# Designing a minibinder against a Chitinibacteraceae Hpt domain

The target is an Hpt domain-containing protein from Chitinibacteraceae.

Target sequence: MTTTSDLTAELQQELHDIERMFAELTQAVGMDMQDELLALFFPTQDECLNGLEQAISENNVEQIVGFAHKLKGAAGQLGGTRMATHCKRIEMAVKLKDMPTVMTEFAALQLLGQKISEQLRVV

Starting binder sequence: SRRERRRELIRIILRILIDFNSTPDNDEDDFFELVADAIEDHGLDDDEVIEFLELLFAIGKLKGDPEDVERVVERILRRRRR

Co-folded model of the target and the binder:
């Protein structure tokens, strides 16, 4: 289910959830820390997406698990539930040797991560 | 200023949290050792750090018992001071 319309809805809901997390953090700590959190997140996203792409092309199960796990943790901290879910599905699929699912979930994750970067890095 | 110091404290702790959650072989106790390291290395106020950690529990960013967090951090810092 990867039509442009479906991806746009997923992206908008992901952005909404990320913005909600920033609002909750701002309320709890009394100051907006969005720029700082994004500056920590995007280098990790870049590393993991590039690492996943290469690890999948090499069929390197250990590295696929490692990068998926790392991005799952970082995305979860950002409020990026859908990114984290894609990462979890990649981890589960590669352990079952279900490479078609790994490739499908990685394509969705890669596109979602690209669109989140376009929306949040500029601001 | 006090606001700038609080912002820096929050930035340091958030960096530790993100790095810790991104590392696959971490031990839960290692997080609190990293926090203690940061308190010493950056001259942070331990009460302000504990308050922020308790806020992280309240918004669901940390799992566990907030009372254990305060006790563990204070124990580590006391041990390090002799």
């Amino acid at each position: 289910m990867t039509t442009t319309s479906d991806l746009t809805a997923e992206l908008q809901q992901e952005l909404h959830d990320i913005e909600r997390m920033f609002a909750e953090l701002t309320q709890a700590v009394g100051m907006d820390m969005q720029d700082e959190l994004l500056a920590l997140f995007f280098p990790t996203q870049d590393e993991c997406l590039n690492g996943l792409e290469q690890a999948i092309s090499e069929n390197n199960v250990e590295q696929i698990v490692g990068f998926a796990h790392k991005l799952k943790g970082a995305a979860g901290q950002l409020g990026g539930t859908r990114m984290a879910t894609h990462c979890k599905r990649i981890e589960m699929a590669v352990k079952l040797k279900d490479m078609p699912t790994v490739m499908t979930e990685f394509a969705a994750l890669q596109l979602l991560g690209q669109k989140i970067s376009e929306q949040l890095r500029v601001v | 200023s006090r606001r700038e110091r609080r912002r820096e404290l929050i930035r340091i702790i958030l960096r530790i949290l993100i790095d810790f959650n991104s590392t696959p072989d971490n031990d839960e106790d290692d997080f609190f050792e990293l926090v203690a390291d940061a308190i010493e290395d950056h001259g942070l106020d331990d009460d302000e750090v504990i308050e922020f950690l308790e806020l992280l529990f309240a918004i669901g960013k940390l799992k566990g018992d907030p009372e254990d967090v305060e006790r563990v951090v204070e124990r580590i810092l006391r041990r390090r001071r002799r």

All structures and binding effects described here are computed predictions, not measurements.

## Helix 3 and the target's Ala28

The first design changes leucine 55 to valine in the binder's helix 3, where the leucine rests against the target's Ala28 and Val29. This is predicted to boost binding. Val55 keeps only the Ala28 contact, so a smaller side chain may let the helices sit together more comfortably. This becomes the parent sequence.

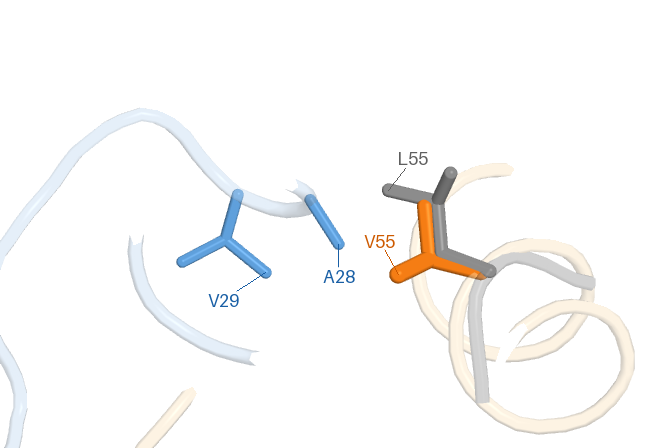
Leucine 55 to valine beside Ala28 and Val29, with the old side chain gray, the new one orange and target residues blue. Dashes in these pictures mark polar contacts in a single prediction; only those that persist from model to model count as bonds in the text.

One turn along, isoleucine 59, which grazes the target's Glu24, Leu25 and Ala28, changes to serine. Predicted affinity is lower. Ser59 makes no lasting contact, suggesting that even light nonpolar cover is useful here. Ile59 stays.

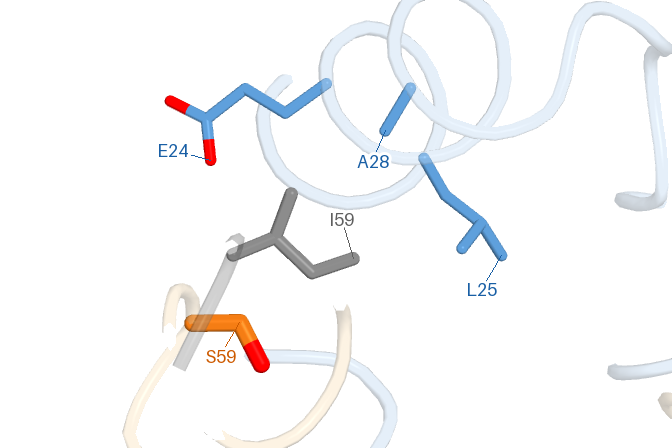
Isoleucine 59 to serine, with the target's Glu24, Leu25 and Ala28.

## Along helix 1 and into the loop

Phenylalanine 20, which has no stable contact with the target, becomes tyrosine. Predicted binding is essentially unchanged. Tyr20 doesn't engage the target either, so its hydroxyl probably has little to offer, and the change is not kept.

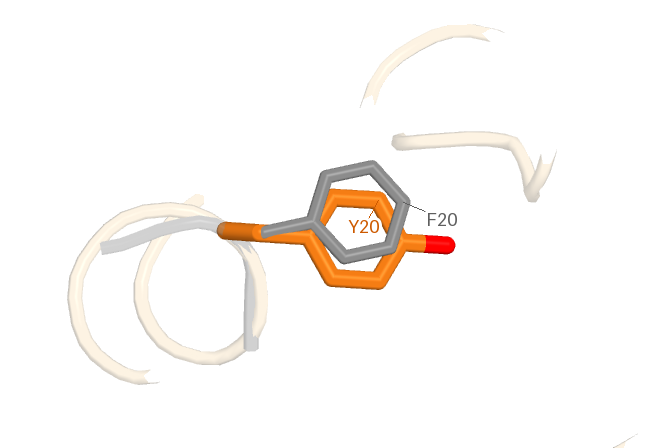
Phenylalanine 20 to tyrosine, with no target residue near enough to show.

Next is serine 22 to glutamine. The serine lies against the target's Lys70 and hydrogen-bonds to its backbone. This design is a poorer predicted binder. Gln22 still touches Lys70 but loses the bond, perhaps because its polar group reaches too far. Ser22 stays.

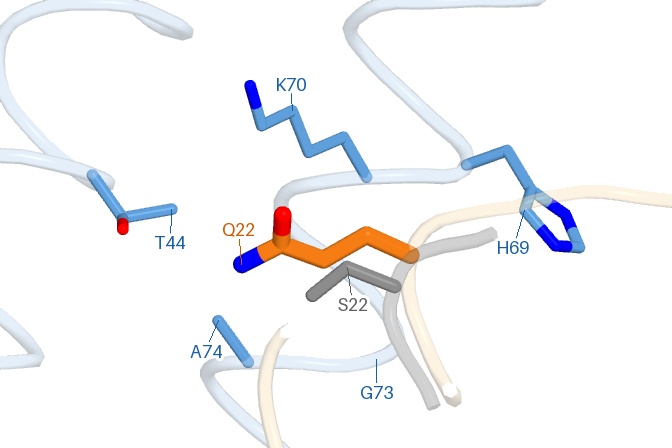
Serine 22 to glutamine, with the target's Thr44, His69, Lys70, Gly73 and Ala74.

Isoleucine 18, in contact with the target's Leu40 and Gln77, changes to histidine. Predicted affinity is much higher. His18 keeps the Leu40 contact, packs against and hydrogen-bonds to Thr44, and forms a backbone hydrogen bond with Gln77. The binder's Leu14 also gains contacts with Leu25, Met33 and Gln77, while Leu17, Phe52 and Val55 lose some of theirs. A ring that can both pack and hydrogen-bond likely suits this partly polar patch. The parent sequence now carries Val55 and His18.

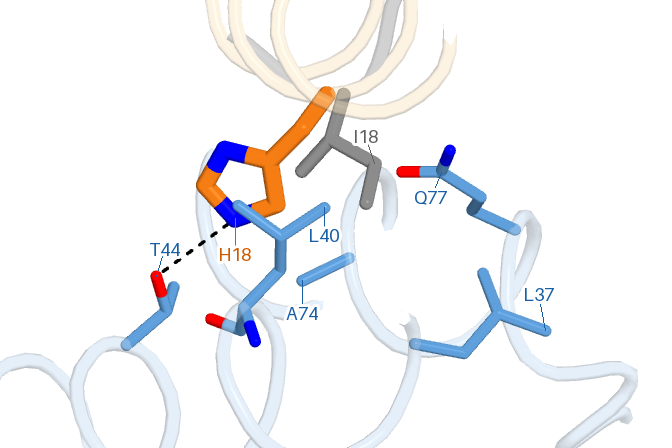
Isoleucine 18 to histidine, with the target's Leu37, Leu40, Thr44, Ala74 and Gln77.

Isoleucine 10, nestled against the target's Val29, Met31 and Met33, is shortened to valine. The change is predicted to diminish binding. Val10 no longer reaches Met31, and the binder's Ile59 and Leu62 lose contacts too, so the cost may come from a wider shift. Ile10 remains.

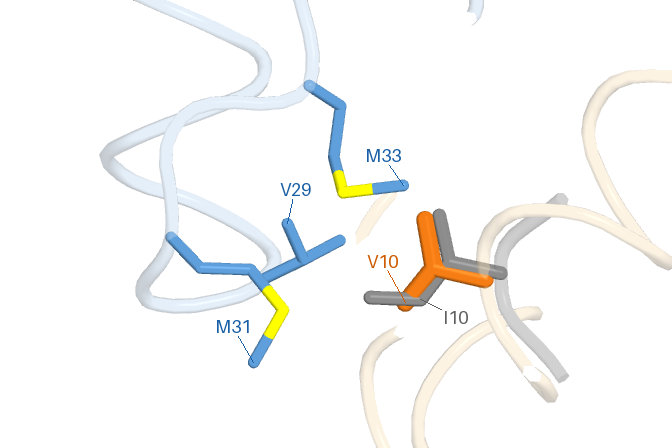
Isoleucine 10 to valine, with the target's Val29, Met31 and Met33.

In the loop after helix 1, threonine 23 just brushes the target's His69. Changing it to aspartate gives a poorer predicted binder. Asp23 is equally peripheral, and although contacts shift elsewhere, they offer no clear explanation. The threonine is kept.

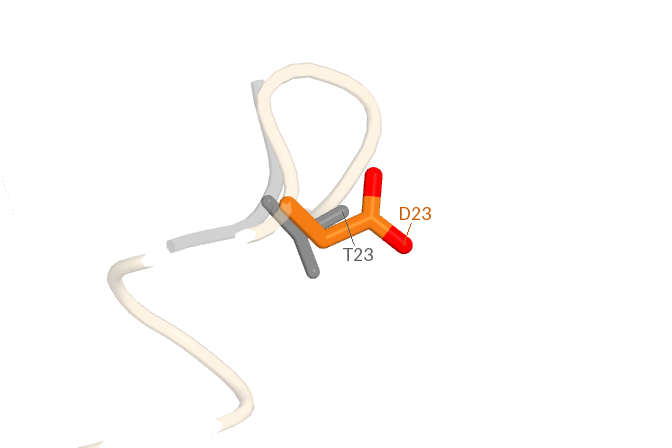
Threonine 23 to aspartate, with no target residue near enough to show.

## The target's methionine loop and its neighbors

The next design changes isoleucine 10 to serine, again beside the target's Val29, Met31 and Met33. Predicted affinity holds about level. Like valine, Ser10 keeps Val29 and Met33 and loses Met31, so that loss alone cannot account for valine's result. The parent sequence stays as it is.

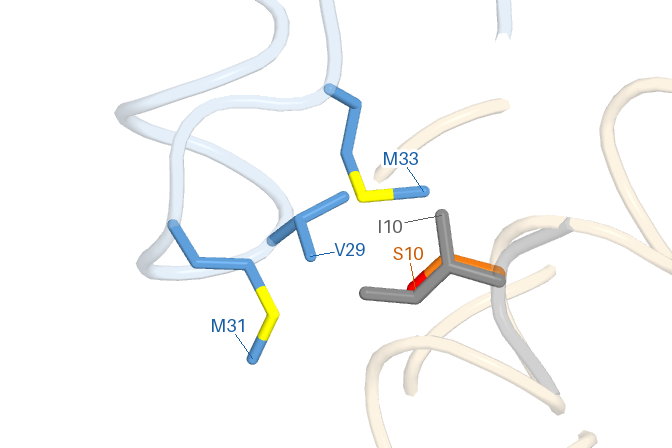
Isoleucine 10 to serine, with the target's Val29, Met31 and Met33.

Arginine 7 becomes phenylalanine. The arginine lies along the target's Met31 and Met33, hydrogen-bonds to the Asp32 backbone and forms a salt bridge with Glu36. Predicted affinity is lower. Phe7 touches both methionines and Glu36, but the polar bonds are gone, as is the salt bridge from the binder's Arg11 to Glu36. Packing alone seems insufficient here, and Arg7 stays.

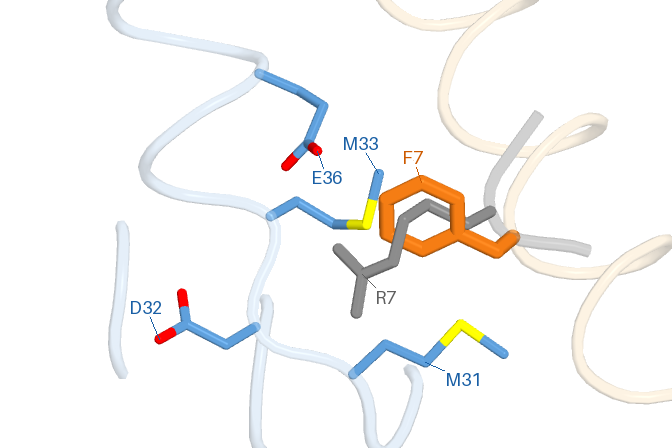
Arginine 7 to phenylalanine, with the target's Met31, Asp32, Met33 and Glu36.

On helix 3, valine 55, now only skimming the target's Val29, changes to phenylalanine. This is predicted to diminish binding sharply. Phe55 reaches Leu25 and Ala28, but the binder's Leu14 loses Leu25 and Met33, and Pro24 loses His69. The ring may wedge the binder out of place, consistent with valine's advantage over leucine. Val55 is retained.

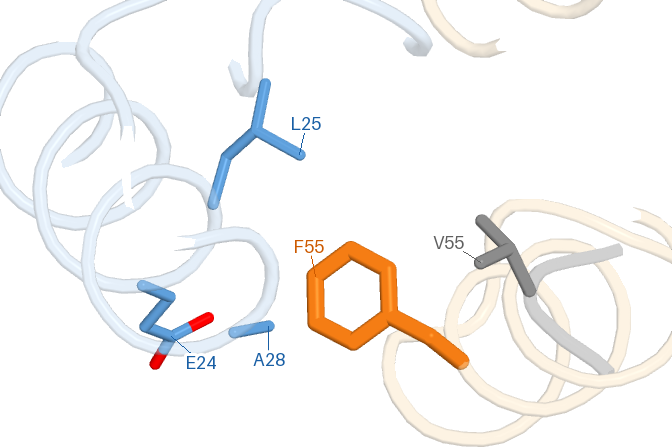
Valine 55 to phenylalanine, with the old binder overlaid on the new pose and the target's Glu24, Leu25 and Ala28.

Arginine 6, which touches the target's Met31 and hydrogen-bonds to the Val29 backbone, becomes lysine. The result is a poorer predicted binder. Lys6 preserves both interactions and adds packing against Val29, but the binder's Ile10 and Leu14 lose methionine contacts. The cost may therefore be indirect. Arg6 stays.

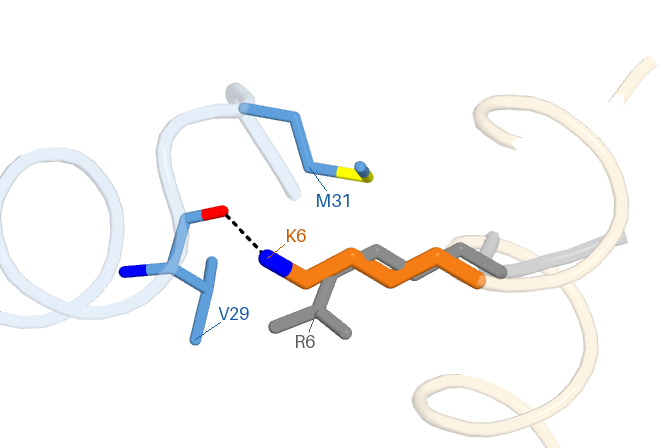
Arginine 6 to lysine, with the target's Val29 and Met31.

## Helix 1 against Leu40 and Glu36

Arginine 15 leans on the target's Leu40. Changing it to asparagine is predicted to diminish binding. Asn15 still meets Leu40, but the binder's Arg11 loses its salt bridge and Leu14 loses its hold on Leu25 and Gln77. The long arginine may help position this stretch, and it remains.

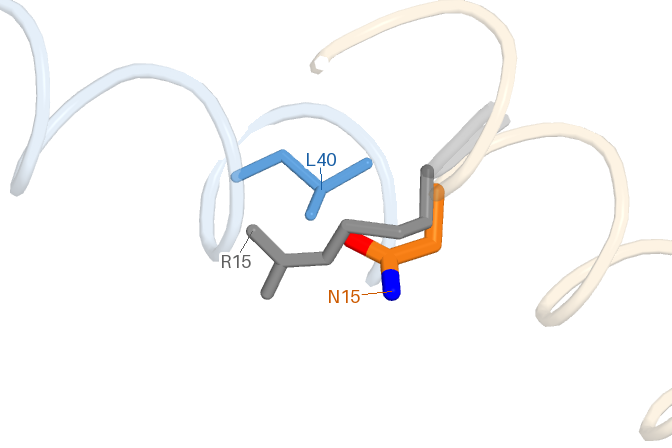
Arginine 15 to asparagine, with the target's Leu40.

Leucine 14 changes to glutamine. The leucine sits among the target's Leu25, Met33 and Leu37 and makes a backbone hydrogen bond with Gln77. Predicted affinity is lower. Gln14 only grazes its surroundings, probably because an amide is ill suited to this oily patch. Leu14 is kept.

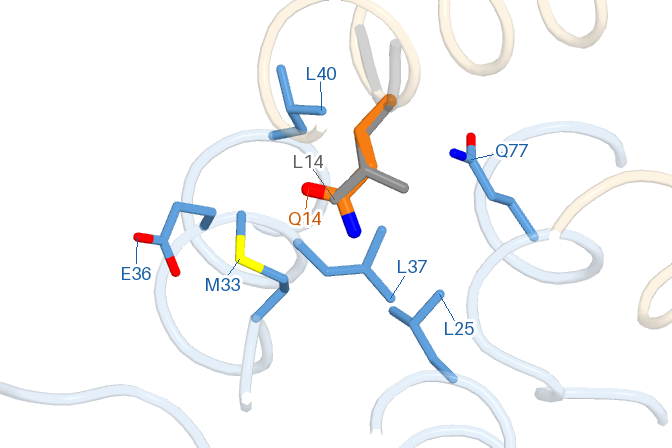
Leucine 14 to glutamine, with the target's Leu25, Met33, Glu36, Leu37, Leu40 and Gln77.

Arginine 7, with its links to the target's Met31, Asp32, Met33 and Glu36, now changes to asparagine. This design is a far poorer predicted binder. Asn7 touches only Met31, which the binder's Arg3 and Arg6 no longer contact. Phenylalanine gave up the polar bonds, and asparagine gives up packing as well, which may explain the steeper drop. Arg7 stays.

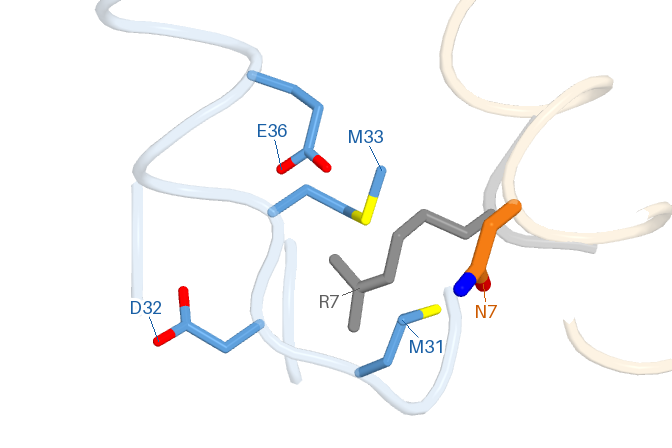
Arginine 7 to asparagine, with the target's Met31, Asp32, Met33 and Glu36.

## The far end of helix 3

Lysine 63, in glancing contact with the target's Gln77, becomes arginine. Predicted affinity barely moves. Arg63 settles against Gln77 without a new polar bond, which seems to add little. The change is not carried forward.

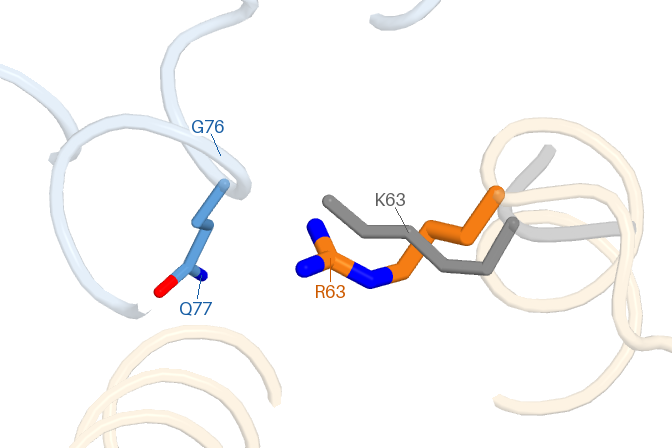
Lysine 63 to arginine, with the target's Gly76 and Gln77.

Leucine 62, lying against the target's Glu24, Leu25 and Ala28, changes to phenylalanine. The design is a comparable predicted binder. Phe62 keeps Glu24 and trades Leu25 and Ala28 for Met21, apparently an even exchange. Leu62 remains.

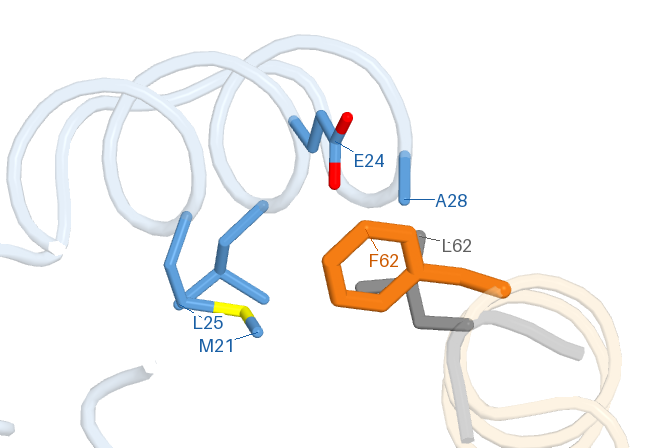
Leucine 62 to phenylalanine, with the target's Met21, Glu24, Leu25 and Ala28.

## What this target wants

The best design combines leucine 55 to valine with isoleucine 18 to histidine, and its predicted affinity is much higher than the starting binder's.

Final binder sequence: SRRERRRELIRIILRILHDFNSTPDNDEDDFFELVADAIEDHGLDDDEVIEFLEVLFAIGKLKGDPEDVERVVERILRRRRR

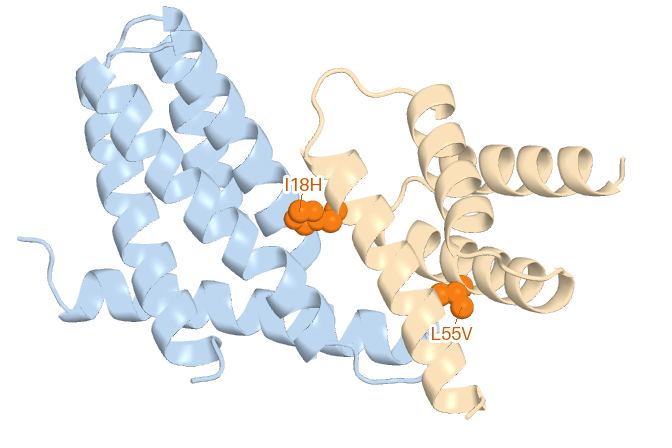
The final complex, with the target pale blue, the binder pale orange and the changed side chains as orange spheres.

Helix 1 carries most of the modelled interface. The predictions favor histidine at binder position 18, where it can pack and hydrogen-bond at the target's Thr44, and a nonpolar leucine at 14, against Leu25, Met33 and Leu37. At 7 they favor arginine, whose long chain covers the methionines while its charged tip reaches Asp32 and Glu36. Arginine is also preferred at 6 and 15, and a small serine at 22. Position 10 follows no simple rule of size or polarity.

On helix 3, the predictions favor a compact side chain at 55 and a nonpolar one at 59, while 62 and 63 tolerate similar residues. They argue against bulk at 55, polar replacements at 14 and 59, aspartate at 23, and giving up the reach and charge of Arg7.